Researcher: The target is an SCP2 domain-containing protein from Alphaproteobacteria.

Target sequence: MVDDILEELRNRSGDLRSLNASVRFLLGQEGEVIRVDGRASPISITREDGDSDCTIRISPENLQKLINGKLNPMLAFTMGKLKVEGSMGVAMKLAQLLDD

Starting antibody Fv, numbered sequentially along each chain: VH: QVELVQSGAEVKKPGESLKISCKGSGYGSTTNFIGWVRQAPGKGLEWMGEINPYKSRIEYSPSFQGQVTISADKSISTAYLQWSSLKASDTAMYYCAREDGDALYLYYWGQGTLVTVSS VL: DIALTQPASVSGSPGQSITISCTGTSSKGGPMWGVSWYQQHPGKAPKLMIYEVSNRPSGVSNRFSGSKSGNTASLTISGLQAEDEADYYCSSDVLFTFRKVFGGGTKLTVL

All structures and effects on binding here are computed predictions, not measurements.

How does heavy-chain F33Y+E50R, in CDR-H1 and CDR-H2, fare?

Modeller: It underperforms the start in silico, so the start remains the parent sequence. Heavy-chain Phe33 rests against target Arg57, and heavy-chain Glu50 forms a salt bridge with the same arginine. The variant has no reliable pose, but placing another positive charge there is a plausible liability.

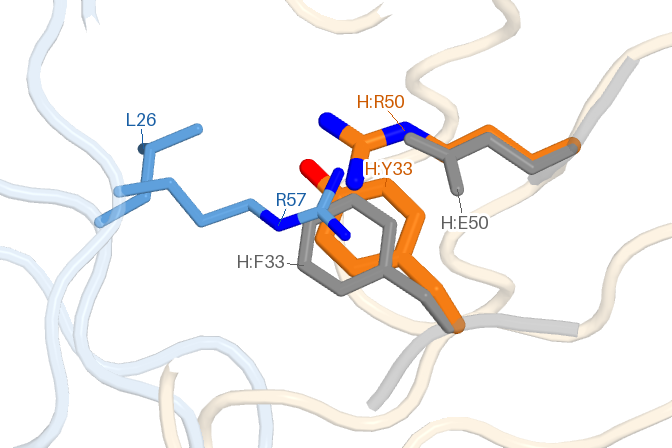
Heavy-chain F33Y+E50R is overlaid on the parent pose, with old side chains gray, new ones orange, and target Leu26 and Arg57 blue. Here and below, any dashes link polar atoms that lie close in one sampled model; the text counts only contacts that most of the models share.

Researcher: What about heavy-chain N32Q+F33M, both in CDR-H1?

Modeller: This variant also underperforms in silico and is dropped. In the parent, heavy-chain Asn32 hydrogen-bonds to the backbone of target Gly28. A longer amide might miss that bond, and methionine offers target Arg57 no aromatic face, but the pose is too uncertain to check either idea.

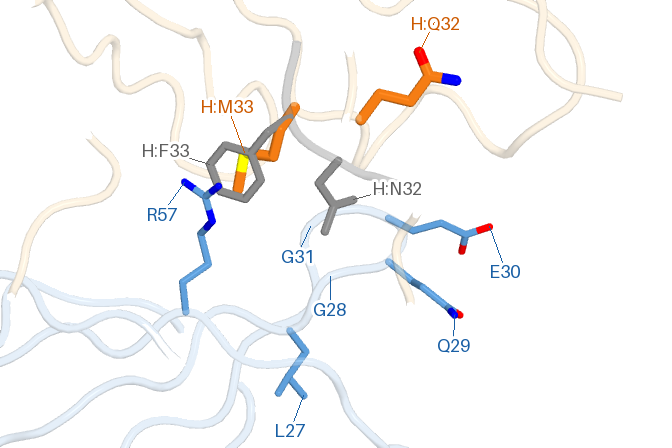
Heavy-chain N32Q+F33M is overlaid on the parent pose, near target Gly28, Gln29 and Arg57.

Researcher: And heavy-chain F33W + light-chain W33V, in CDR-H1 and CDR-L1?

Modeller: It outperforms in silico by a wide margin and becomes the parent sequence. Heavy-chain Trp33 still lies against target Arg57, where its larger ring may make a better cation-pi partner. Light-chain Val33 keeps the contact with target Thr78 but gives up Phe77. Elsewhere, heavy-chain Asn32 stops packing against target Gly28, and light-chain Lys100 is no longer near the like-charged target Arg57. Neither mutation can be credited alone.

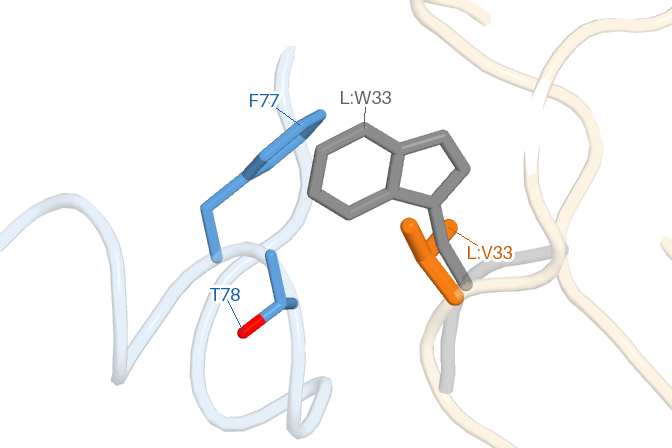
Light-chain W33V is shown beside target Phe77 and Thr78.

Researcher: In those same loops, what does heavy-chain Y27F + light-chain V33L do?

Modeller: It performs about level with the parent sequence in silico and is not kept. Without the hydroxyl, heavy-chain residue 27 loses its hydrogen bond and packing with target Gln29. Meanwhile, light-chain Leu33 reaches target Phe77 as well as Thr78, and heavy-chain Arg57 gains contact with target Leu26. The losses and gains may cancel.

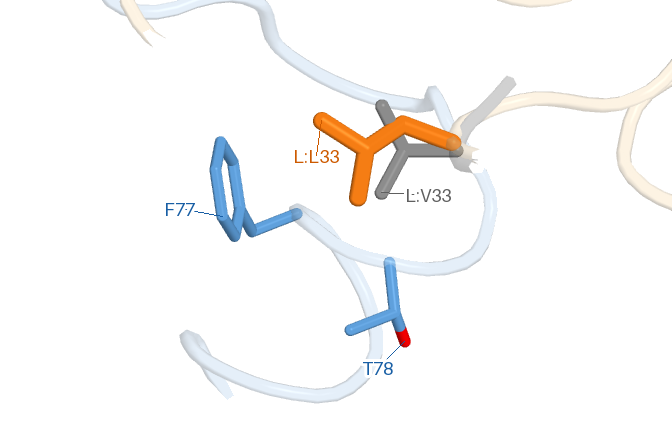
Light-chain V33L appears with target Phe77 and Thr78.

Researcher: How about light-chain G34N+F96Y, in CDR-L1 and CDR-L3?

Modeller: In silico it underperforms badly, so the parent sequence stays. Light-chain Gly34 normally shares a backbone hydrogen bond with target Thr78, while light-chain Phe96 sits against target Phe77, Val84 and Met88. The variant cannot be placed with confidence. A side chain may disturb the glycine's close approach, and a hydroxyl may suit that nonpolar patch poorly.

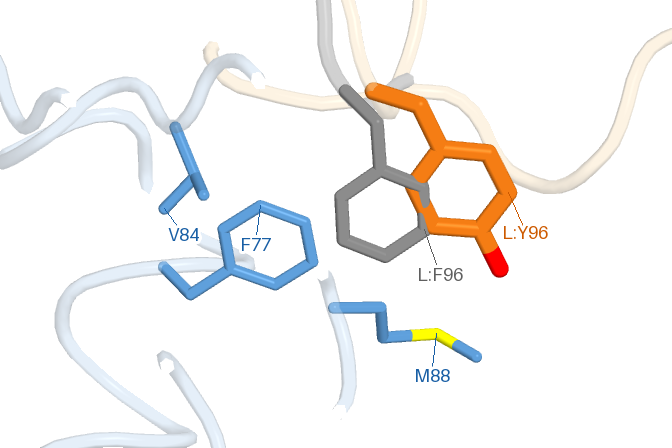
Light-chain F96Y is superimposed on the parent pose, beside target Phe77, Val84 and Met88.

Researcher: What happens with heavy-chain Y27G+G101Y, in CDR-H1 and CDR-H3?

Modeller: The pair strongly underperforms in silico and is set aside. Removing heavy-chain Tyr27 costs its contacts with target Gln29. Heavy-chain Gly101 only grazes target Gly28 and Gln29, whereas tyrosine presses against target Gly28 and Pro60, and the pose shifts. The added bulk may displace the antibody.

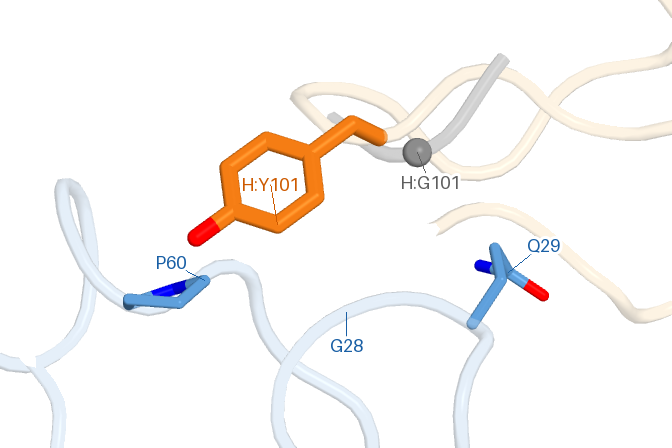
Heavy-chain G101Y is drawn with target Gly28, Gln29 and Pro60.

Researcher: And light-chain G34Q+E52W, in CDR-L1 and CDR-L2?

Modeller: It underperforms severely in silico, leaving the parent sequence unchanged. Light-chain Glu52 packs and forms a salt bridge with target Lys81, a charge pairing tryptophan cannot supply. The glycine beside target Thr78 is replaced too. No dependable pose emerges, and either change could be responsible.

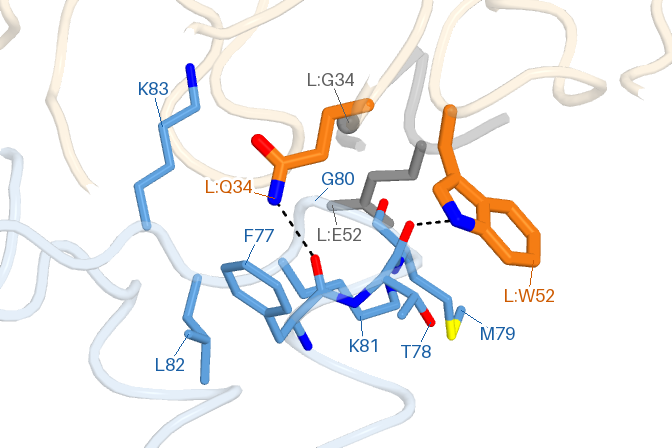
Light-chain G34Q+E52W is shown along target residues Phe77 through Lys83.

Researcher: What comes of heavy-chain E99Q + light-chain F96D, in CDR-H3 and CDR-L3?

Modeller: This one underperforms heavily in silico and is discarded. Glutamine removes the charge that pairs heavy-chain Glu99 with target Arg57. Aspartate puts a charge where light-chain Phe96 meets the target's hydrophobic patch. Both look costly, though the variant's placement is unresolved.

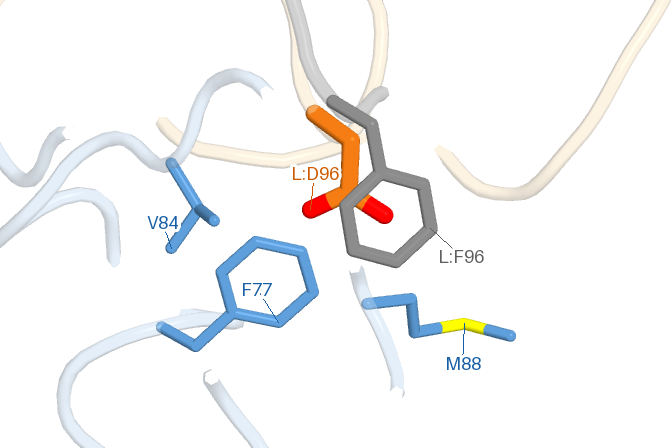
Light-chain F96D is laid over the parent pose, with target Phe77, Val84 and Met88.

Researcher: How does light-chain V33I+D93E, in CDR-L1 and CDR-L3, compare?

Modeller: It greatly underperforms in silico, so neither mutation is kept. In the parent, light-chain Val33 touches target Thr78, and light-chain Asp93 packs and forms a salt bridge with target Lys83. Each replacement preserves the chemistry but adds a carbon, suggesting a tight fit at one site or both. Without a trustworthy pose, that remains a guess.

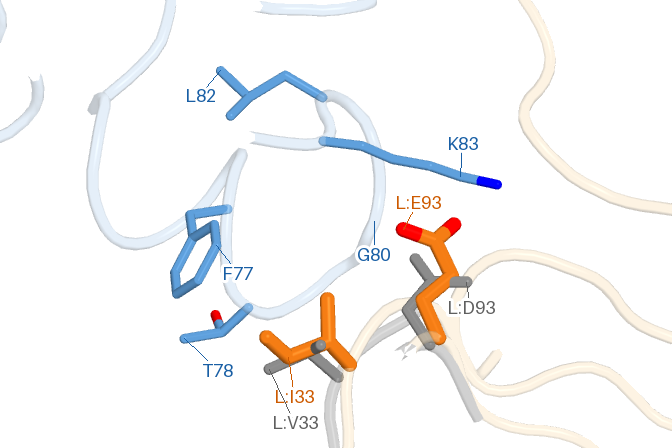
Light-chain V33I+D93E is overlaid on the parent pose, near target Phe77, Thr78 and Lys83.

Researcher: What about heavy-chain K55N + light-chain L95P, in CDR-H2 and CDR-L3?

Modeller: This variant outperforms in silico and takes over as the parent sequence. Heavy-chain Lys55 hydrogen-bonds to the backbone of target Gly31 and pairs with target Asp49, whereas asparagine merely brushes Gly31. Light-chain Pro95 largely loses the leucine's contact with target Phe77, which light-chain Val33 now reaches. Proline may steady the loop, but the contacts, mostly losses, do not explain the gain.

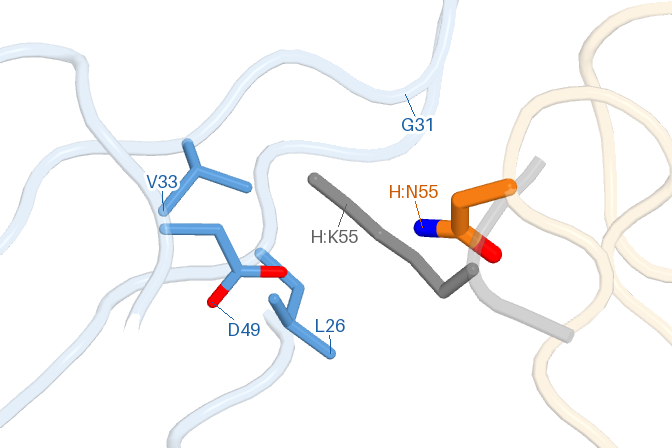
Heavy-chain K55N appears with target Leu26, Gly31, Val33 and Asp49.

Researcher: And heavy-chain N52A+Y105V, in CDR-H2 and CDR-H3?

Modeller: In silico it outperforms the parent sequence, and both mutations carry forward. Neither position contacts the target consistently in the parent or the variant, and the salt bridge from heavy-chain Glu50 to target Arg57 disappears. Smaller side chains might let the loops settle differently, but no new contact accounts for the result.

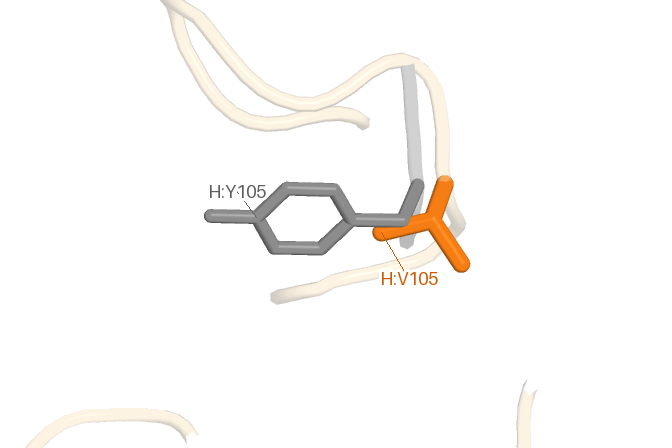
Heavy-chain Y105V is shown with no target residue near enough to draw.

Researcher: What is the effect of heavy-chain N32H + light-chain K100Y, in CDR-H1 and CDR-L3?

Modeller: It underperforms in silico and is not adopted. Heavy-chain His32 rests on target Gln29, as the asparagine does. Light-chain Lys100 sits near the positive target Arg57 and Lys83, while tyrosine only skims Lys83. Removing that apparent repulsion might be expected to help, so the contacts leave the decline unexplained.

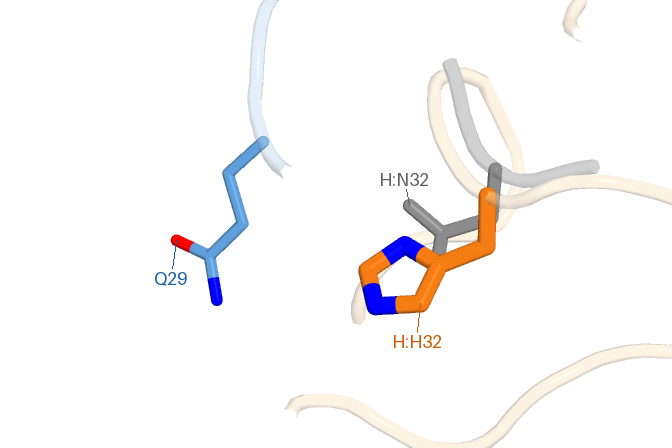
Heavy-chain N32H is drawn beside target Gln29.

Researcher: How does heavy-chain L104N + light-chain E52L, in CDR-H3 and CDR-L2, turn out?

Modeller: It underperforms by a large margin in silico, and the parent sequence stands. Heavy-chain Leu104 nestles against target Arg57, Leu82 and Lys83, its backbone bonding to Lys83. Asparagine hydrogen-bonds to target Gln29 and Arg57 instead, losing Leu82 and the backbone bond. Light-chain Leu52 touches target Gly80 and Lys81 but cannot keep the salt bridge. The pose shifts, and light-chain Val33 leaves target Thr78. The new bonds apparently fail to compensate.

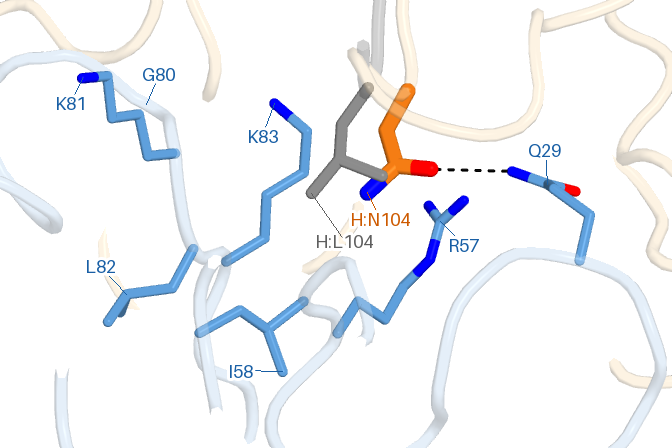
Heavy-chain L104N is shown among target residues including Gln29, Arg57, Leu82 and Lys83.

Researcher: What about light-chain V33H+G34Q, both in CDR-L1?

Modeller: The variant sharply underperforms in silico and is dropped. Light-chain His33 keeps the packing against target Phe77 and Thr78 and adds a hydrogen bond to the Phe77 backbone. Light-chain Gln34 retains the backbone bond to target Thr78 and also reaches Met79 and Gly80. These added contacts do not explain the loss. Loop strain is possible, since every variant replacing this glycine fares much worse, though always alongside another mutation.

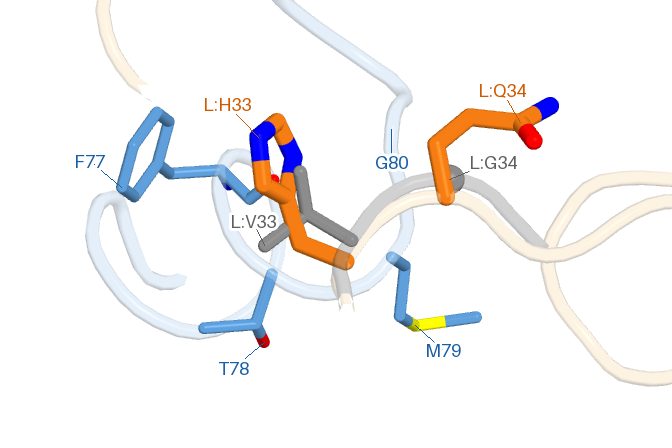
Light-chain V33H+G34Q appears with target Phe77, Thr78, Met79 and Gly80.

Researcher: And heavy-chain Y54T+D100E, in CDR-H2 and CDR-H3?

Modeller: In silico it roughly matches the parent sequence, which is retained. Heavy-chain Thr54 trades the tyrosine's packing against target Gly31 for glancing contact with Gln29 through Gly31. Heavy-chain Glu100 loses the aspartate's faint touch on target Gln29, while the backbone of heavy-chain Gly101 gains a hydrogen bond to that residue. This region seems fairly tolerant.

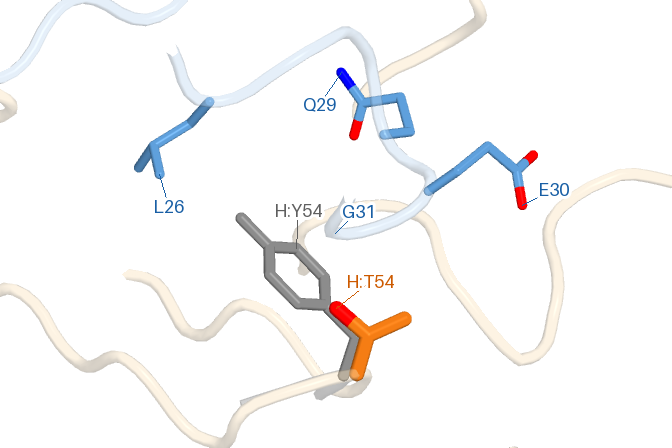
Heavy-chain Y54T is drawn with target Leu26, Gln29, Glu30 and Gly31.

Researcher: What does heavy-chain T31N + light-chain F98D do, in CDR-H1 and CDR-L3?

Modeller: It underperforms badly in silico and is not carried forward. Light-chain Phe98 covers target Thr55, Arg57, Lys83, Val84 and Glu85, all in strands. Aspartate loses that packing and is probably repelled by nearby Glu85. Heavy-chain Asn31 loses the threonine's bond to the backbone of target Gln29 and scarcely reaches Glu30. Light-chain Asp93 also stops packing against target Lys83, and relief of some like-charge pairs elsewhere appears insufficient.

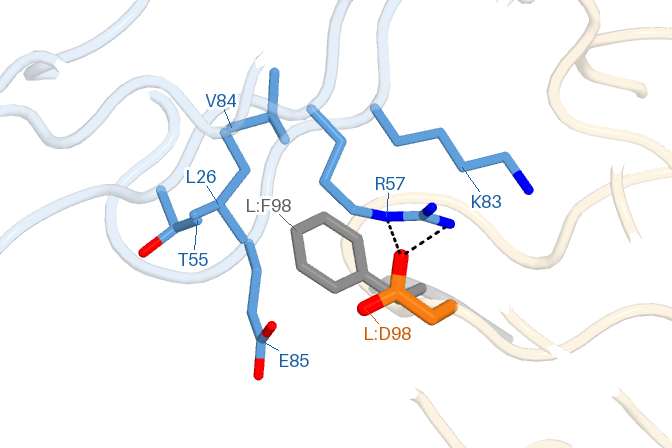
Light-chain F98D is shown with target Leu26, Thr55, Arg57, Lys83, Val84 and Glu85.

Researcher: How does heavy-chain A103S+L104E, both in CDR-H3, fare?

Modeller: In silico it greatly underperforms, so the parent sequence holds. Heavy-chain Glu104 gains a salt bridge to target Arg57 and still touches Lys83, but loses the Leu82 contact and the backbone bond. Heavy-chain residue 103 swaps a faint contact with target Gln29 for one with Gly80, and light-chain Lys100 is no longer near target Lys83. As with asparagine, a polar side chain seems a poor substitute for this leucine.

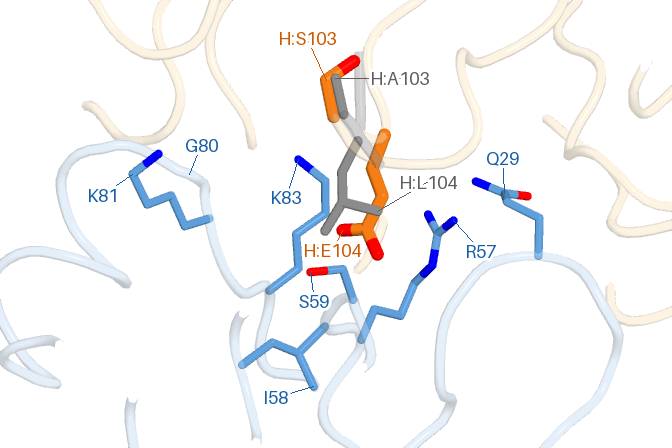
Heavy-chain A103S+L104E appears near target Gln29, Arg57, Gly80 and Lys83.

Researcher: Which design ranks highest overall?

Modeller: The one with heavy-chain F33W+N52A+K55N+Y105V and light-chain W33V+L95P. It far outperforms the start in silico, and its interface is predicted with confidence.

Its sequence: VH: QVELVQSGAEVKKPGESLKISCKGSGYGSTTNWIGWVRQAPGKGLEWMGEIAPYNSRIEYSPSFQGQVTISADKSISTAYLQWSSLKASDTAMYYCAREDGDALVLYYWGQGTLVTVSS VL: DIALTQPASVSGSPGQSITISCTGTSSKGGPMVGVSWYQQHPGKAPKLMIYEVSNRPSGVSNRFSGSKSGNTASLTISGLQAEDEADYYCSSDVPFTFRKVFGGGTKLTVL

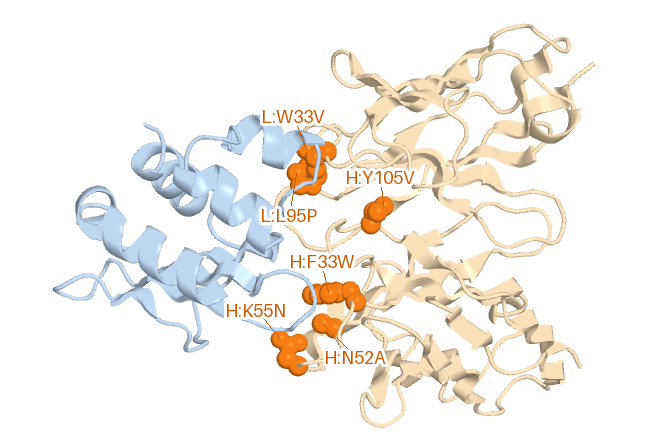
The whole final complex shows the target in pale blue and the antibody in pale orange, with side chains that differ from the start as orange spheres.

Researcher: What does this target want from a binder?

Modeller: The predictions favor aromatic and nonpolar packing around target Arg57 and Lys83, here from heavy-chain Trp33 and Leu104 and light-chain Phe98, with light-chain Phe96 on the target's Phe77, Val84 and Met88 patch. They also favor acidic partners for the basic residues: heavy-chain Glu99 for target Arg57, light-chain Asp93 for target Lys83, and light-chain Glu52 for target Lys81. Beside the target helix at Phe77 and Thr78, the preferred designs have valine or leucine at light-chain position 33, followed by glycine.

They disfavor variants that put polar or charged groups at heavy-chain 104 or light-chain 96 and 98, alter those acidic partners, or add bulk at light-chain Gly34 or heavy-chain Gly101. Because the mutations come in pairs, each preference is an inference. Extra hydrogen bonds or salt bridges do not by themselves improve predicted binding, especially when they cost nonpolar packing.